Scientist: A tryptophan on a strand stands out in this site on the toxin ParE1/3/4, from Sphaerotilaceae, with a helical surface alongside it.

The target is: MSARQLDWRIQAVESLRVILEHIGEHNLDAAKELFGEICKRLKLVTDFPNLYRASERVEGLREIVVTANYVVPYRITPDAVQVVDIVHARRNWPDPSASALAS

The starting minibinder is: DNFVRNLLERILLENGKPARITNDQDDGGRITIDGEVPPEIIEKVVEELRDEIEEVQRFARTKDMDSVRNQLRLLIKILKLIKRIVDLIEKLQ

Predicted starting complex, target first:
Amino acid sequence: MSARQLDWRIQAVESLRVILEHIGEHNLDAAKELFGEICKRLKLVTDFPNLYRASERVEGLREIVVTANYVVPYRITPDAVQVVDIVHARRNWPDPSASALAS
Amino acid sequence: DNFVRNLLERILLENGKPARITNDQDDGGRITIDGEVPPEIIEKVVEELRDEIEEVQRFARTKDMDSVRNQLRLLIKILKLIKRIVDLIEKLQ
């Protein structure tokens, strides 16, 4: 079975930018490290899609916990792993104002 | 057109696998960025975003990339450019 492709929803790209920009204002090395850890875990998920736990917040998604403070929800499709968002662990997610992204 | 694809691949292949950016804001459809976009659309996007693309290229050529600060600044510039590219492709298609 070939490994799945990695897809990103544009919201996840936006969230990554915002998070890295915010952390980088105070700690450049921490921002770089977070990016590396996210990429490393996503690579694992393309080979092992069920590696991380199912989301208790959104049916049909799974969640990667990265560096204890960030969560990466993703969806498994037949040919891809789709990165849905990147959120701080203490944030309410999914955001009610962003309900269209949950579908 | 190869420039846009290479930017996307560099950011999204950091983990060693090809990745695609999808615009799934609604059920209206997905946009595939990894080279399945018609060449005429890519050419138009490159033309309309010329100044932004040139700024990113200039930053990559002229800044010290051993610096973590400059690596991060470049990454953020690329993520911003990806958003603008996706928005423009969706608008043109």

How do they meet?

Colleague: The structures here are models, so every effect on binding is a prediction, not a measurement. The binder's second strand pairs with the target strand carrying that tryptophan, W8. Its second helix lies along the target's helical surface, from I10 to F35.

Scientist: The first trial makes two mutations in the binder, I11→V and L75→N. What happens?

Colleague: Predicted affinity is about the same, so neither is kept. On the first strand, I11 only grazes target F35, and valine has no steady contact. On the second helix, polar asparagine keeps leucine's contact with target F35 but loses L20. The pose also shifts.

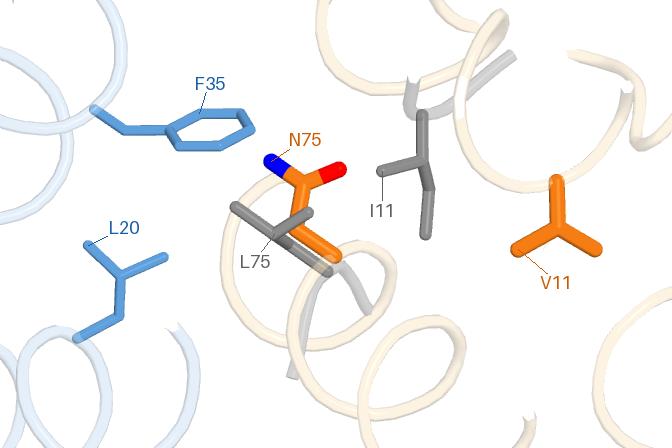
L75→N and I11→V near target L20 and F35, with old side chains gray, new ones orange and target residues blue. In every panel, a dashed line is a polar contact in that particular model; the discussion ignores those that don't recur across predictions.

Scientist: What about P18→I, on the second strand?

Colleague: It is a better predicted binder and becomes the current lead. Proline just brushes target L6, and isoleucine makes no steady contact, so direct packing doesn't explain the gain. The pose shifts, and isoleucine may suit the strand better, having the backbone NH that proline lacks.

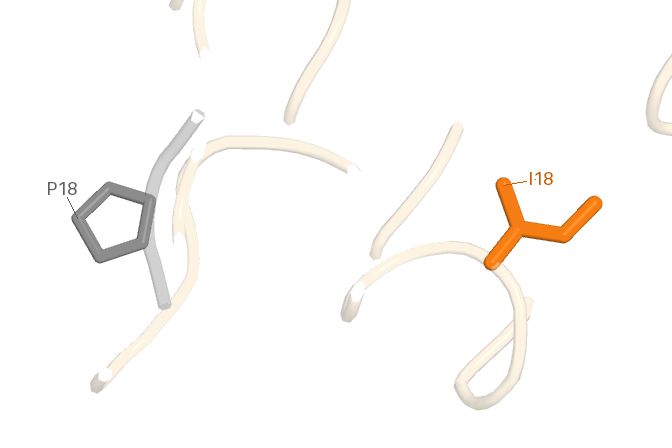
P18→I, with the old binder laid onto the new pose and no target residue close enough to draw.

Scientist: And R30→S with V68→P?

Colleague: Predicted affinity decreases sharply, and both are dropped. On the third strand, R30 has no steady contact in the current lead, and serine only skims target W8. Proline, like valine, meets target L28 and K32, but the pose shifts and binder R69 loses L28. Proline may distort the second helix, though this trial can't separate the two mutations.

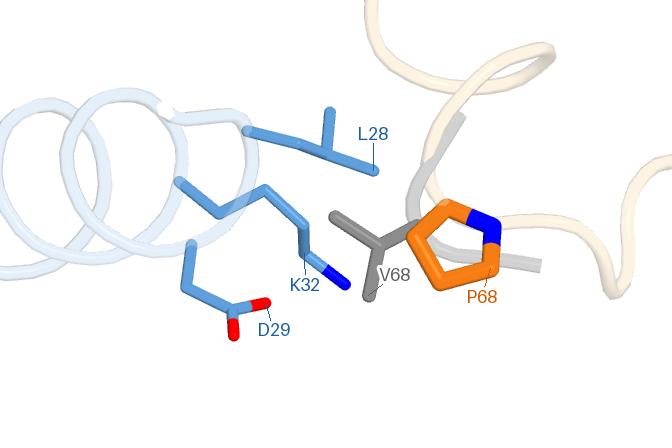
V68→P beside target L28, D29 and K32.

Scientist: How does L79→E fare, on that same helix?

Colleague: It is a much poorer predicted binder and is not kept. Leucine nestles against target V13, L16 and R17, while the glutamate variant can't be placed reliably on the target. Burying a charge against that largely nonpolar patch is probably costly, even with an arginine nearby.

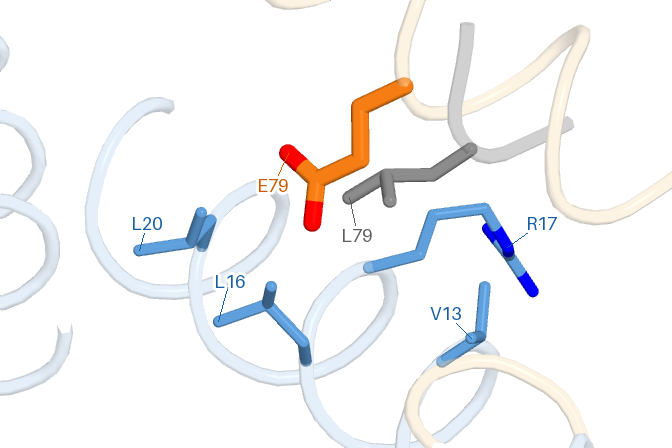
L79→E with target V13, L16, R17 and L20, the variant laid onto the earlier design's pose.

Scientist: Suppose we combine N23→F and K80→R.

Colleague: Predicted affinity increases greatly, making this the current lead. Neither residue at 23, on the second strand, contacts the target steadily. On the helix, arginine keeps lysine's packing against target R17 and its salt bridge to E21, despite R17's like charge.

The pose shifts, and binder Q71 loses its hydrogen bond to target K32. Binder R10, on the first strand, gains a salt bridge to target D7 and a backbone hydrogen bond with W8. That anchoring may explain the gain, but neither mutation can take the credit alone.

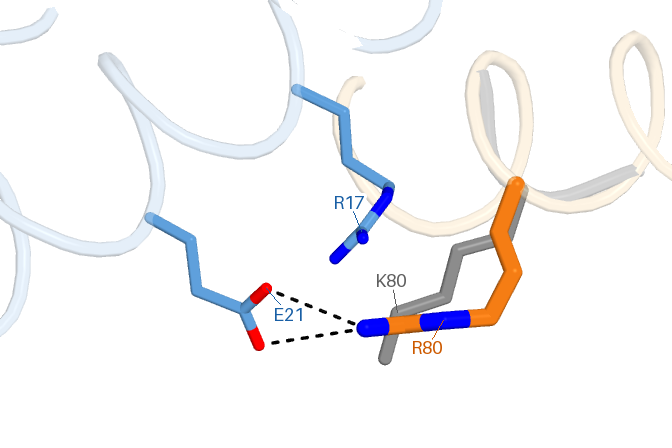
K80→R beside target R17 and E21.

Scientist: What does I11→V do by itself?

Colleague: Predicted affinity holds steady, and the current lead stays. Isoleucine now lightly touches target W8, I10 and V13, whereas valine rests against I10. Either branched side chain seems to fit.

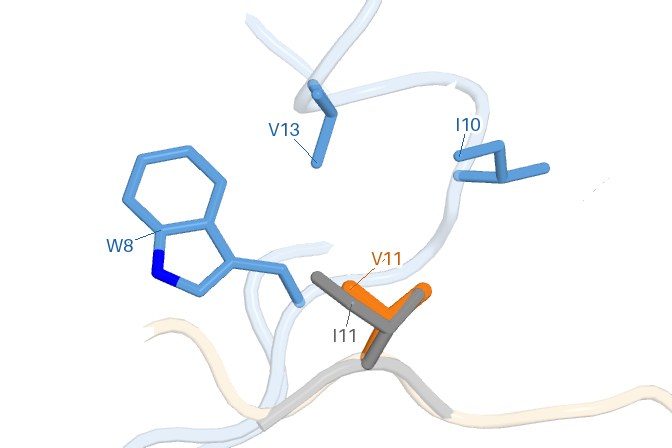
I11→V near target W8, I10 and V13.

Scientist: And I18→V together with I82→V?

Colleague: The result is a comparable predicted binder, so neither is adopted. Contact with target D7 fades at 18, while valine at 82, on the helix, still reaches target V13. Contacts appear elsewhere, including binder V4 against target F35, without a net benefit.

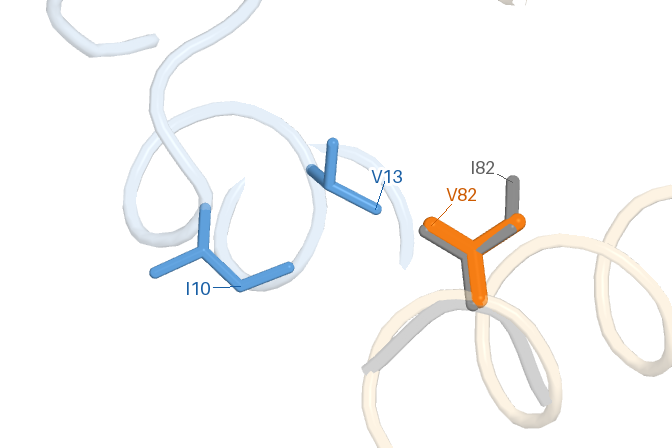
I82→V beside target I10 and V13.

Scientist: What about F3→I, in the N-terminal loop?

Colleague: Predicted affinity barely moves, and F3 stays. Phenylalanine lies against target F35, and isoleucine touches both F35 and K32. Nonpolar contact seems to serve here without an aromatic ring.

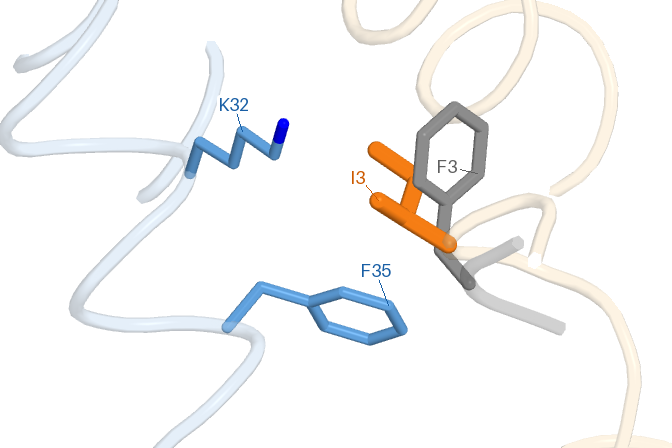
F3→I near target K32 and F35.

Scientist: How about L8→F with R69→K?

Colleague: The pair leaves predicted affinity much as it was and is set aside. In the binder's loop, leucine touches target W8, but phenylalanine finds no steady partner. On the helix, lysine leans on target L28 as arginine does, presumably through the hydrocarbon stretch both share.

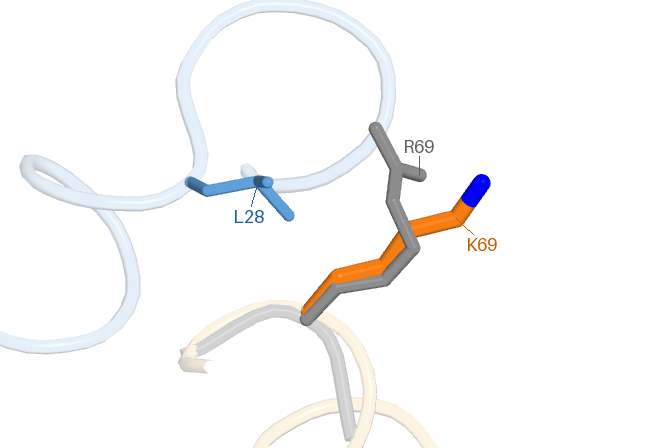
R69→K beside target L28.

Scientist: And L8→P?

Colleague: It is neither a better nor a poorer predicted binder, so leucine stays. Proline keeps the contact with target W8 and adds V13, while binder V68 loses target K32. The loop apparently accommodates proline's rigid ring.

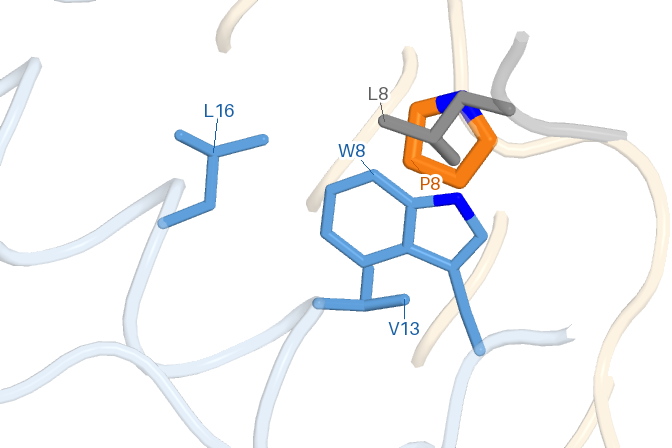
L8→P near target W8, V13 and L16.

Scientist: What happens with L8→W and Q71→Y?

Colleague: Predicted affinity is essentially unchanged, and neither is kept. The binder's new tryptophan touches target W8, as leucine does, and adds F35. On the helix, glutamine grazes target K32, whereas tyrosine lies against K32 and F35. The extra aromatic contact brings no evident reward.

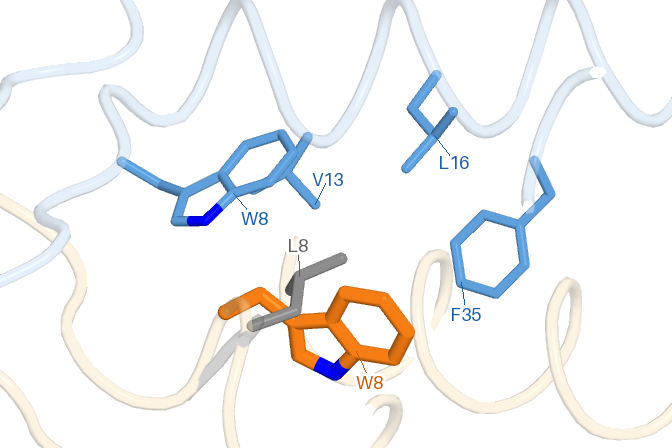
Binder L8→W near target W8, V13, L16 and F35.

Scientist: Back on the helix, what does L75→V do?

Colleague: It gives a similar predicted binder, so the current lead stands. The shorter valine keeps target F35 but loses L20, as asparagine does. Reaching L20 from here seems dispensable, though new contacts elsewhere may compensate.

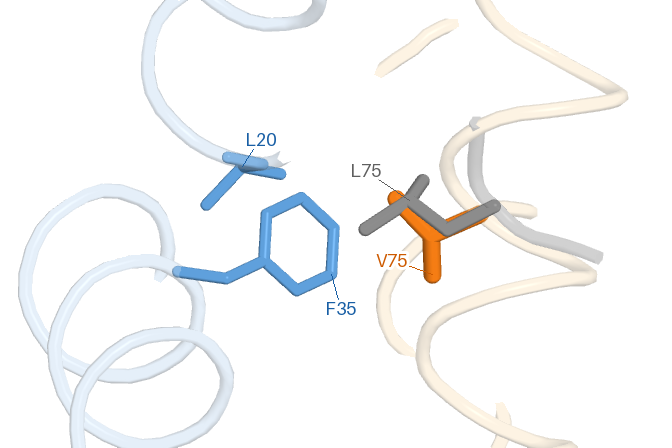
L75→V beside target L20 and F35.

Scientist: And R10→S combined with V68→E?

Colleague: Predicted affinity stays level, and neither carries forward. Serine replaces arginine's salt bridge to target D7 with a hydrogen bond and preserves the backbone bond with W8. Glutamate gives up valine's contact with target L28 and forms a salt bridge to K32, close to the like-charged D29. The effects could offset each other, or backbone pairing may matter more than the charge at 10.

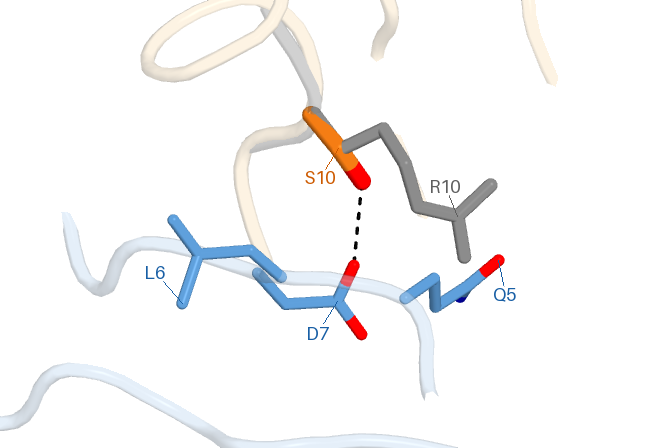
R10→S beside target Q5, L6 and D7.

Scientist: What about D34→N, on the third strand?

Colleague: There is no real change in predicted affinity, so D34 remains. Neither residue touches the target steadily, which may be why removing the charge matters little.

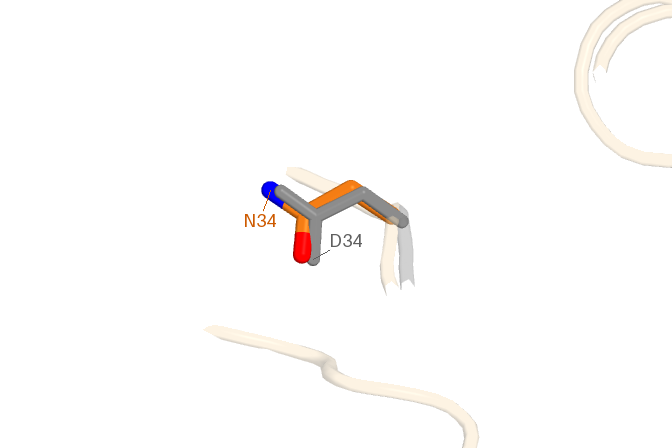
D34→N, with no target residue close enough to draw.

Scientist: And L12→I, on the first strand?

Colleague: The two are about equal as predicted binders, and leucine stays. Both touch target Q82 and form a backbone hydrogen bond with W8, and isoleucine adds packing against D7 and W8. The swap leaves the backbone pairing intact, which probably counts for more.

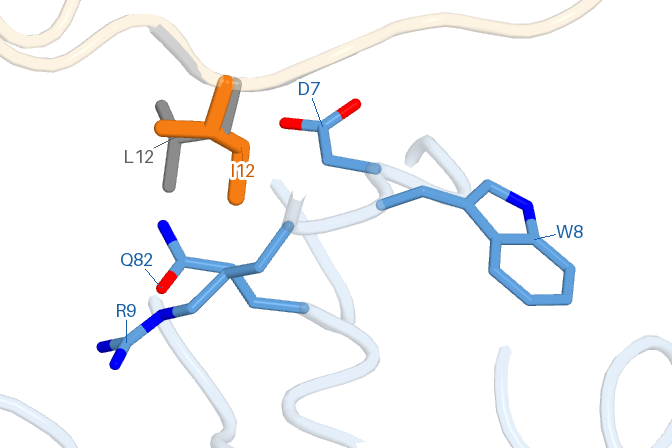
L12→I near target D7, W8, R9 and Q82.

Scientist: How does L7→F do, in the loop?

Colleague: Predicted affinity is about the same, so it isn't adopted. Leucine touches target L6 and C39, while phenylalanine meets F35 instead, apparently an even trade of nonpolar contacts.

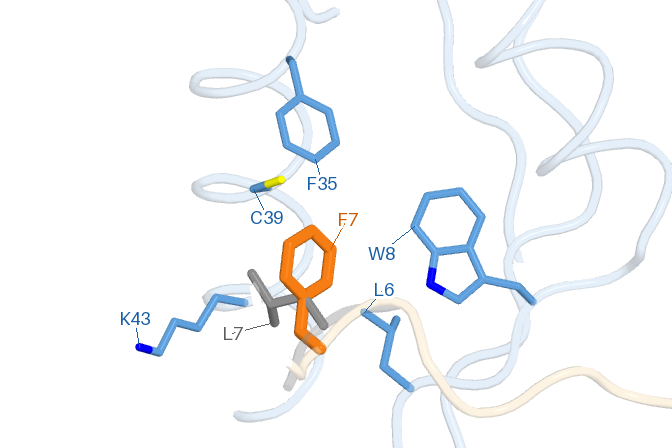
L7→F near target L6, F35 and C39.

Scientist: What about L72→W with K83→R, both on the helix?

Colleague: They make a similar predicted binder and are not kept. Leucine sits against target A31, whereas the larger tryptophan reaches E21, G24 and L28 and hydrogen-bonds to the backbone of L20. Lysine touches target I10 and E14, and arginine keeps I10 while forming a salt bridge with E14. However, binder V68 loses target K32 and binder L79 loses target V13, perhaps cancelling those gains.

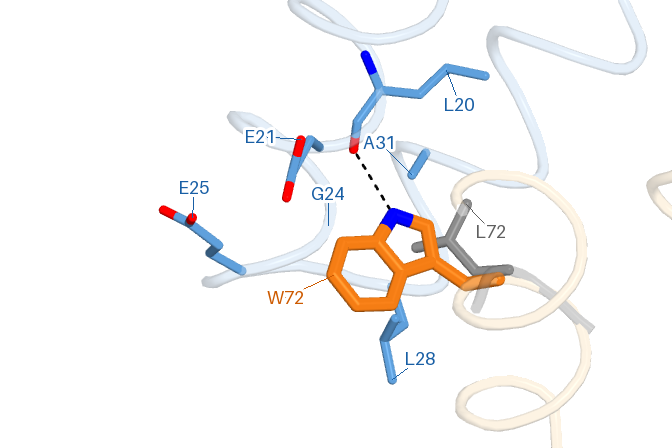
L72→W among target L20, E21, G24, L28 and A31.

Scientist: Which design comes out best overall?

Colleague: The one carrying P18→I, N23→F and K80→R. It is a far better predicted binder than the start, with a confidently modelled interface.

Its sequence is: DNFVRNLLERILLENGKIARITFDQDDGGRITIDGEVPPEIIEKVVEELRDEIEEVQRFARTKDMDSVRNQLRLLIKILRLIKRIVDLIEKLQ

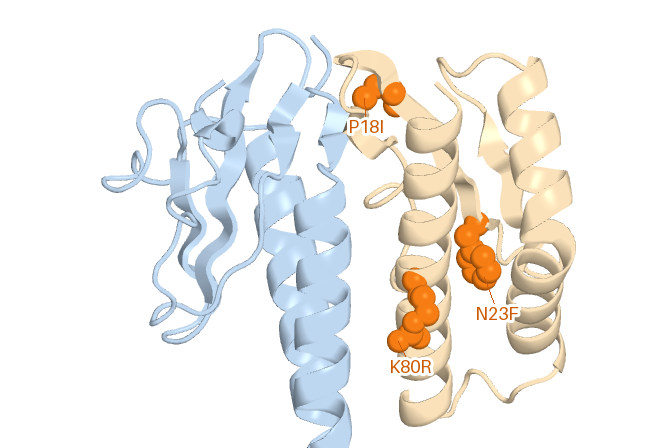
The whole final complex, with the target pale blue, the binder pale orange and side chains that differ from the start as orange spheres.

Scientist: So what does this target want from a binder?

Colleague: The predictions favor a strand and a helix working together. Binder positions 10 and 12 pair with the backbone of target W8, with arginine or serine at 10 meeting D7, and leucine or isoleucine at 12. Isoleucine or valine suits 18, and F23 is worth keeping alongside R80, since their contributions are unseparated.

On the helix, they favor leucine at 79 against target V13, L16 and R17, flanked by nonpolar residues at 72, 75, 76, 82 and 86. Long basic side chains at 80 and 83 meet target E21 and E14. Position 75 tolerates smaller residues, and loop positions 3, 7 and 8 accept varied nonpolar ones.

The predictions argue against glutamate at 79, proline at 18, and proline at 68 combined with serine at 30. Simply adding aromatic bulk at 7, 8, 71 or 72 brings no predicted gain in the combinations tried.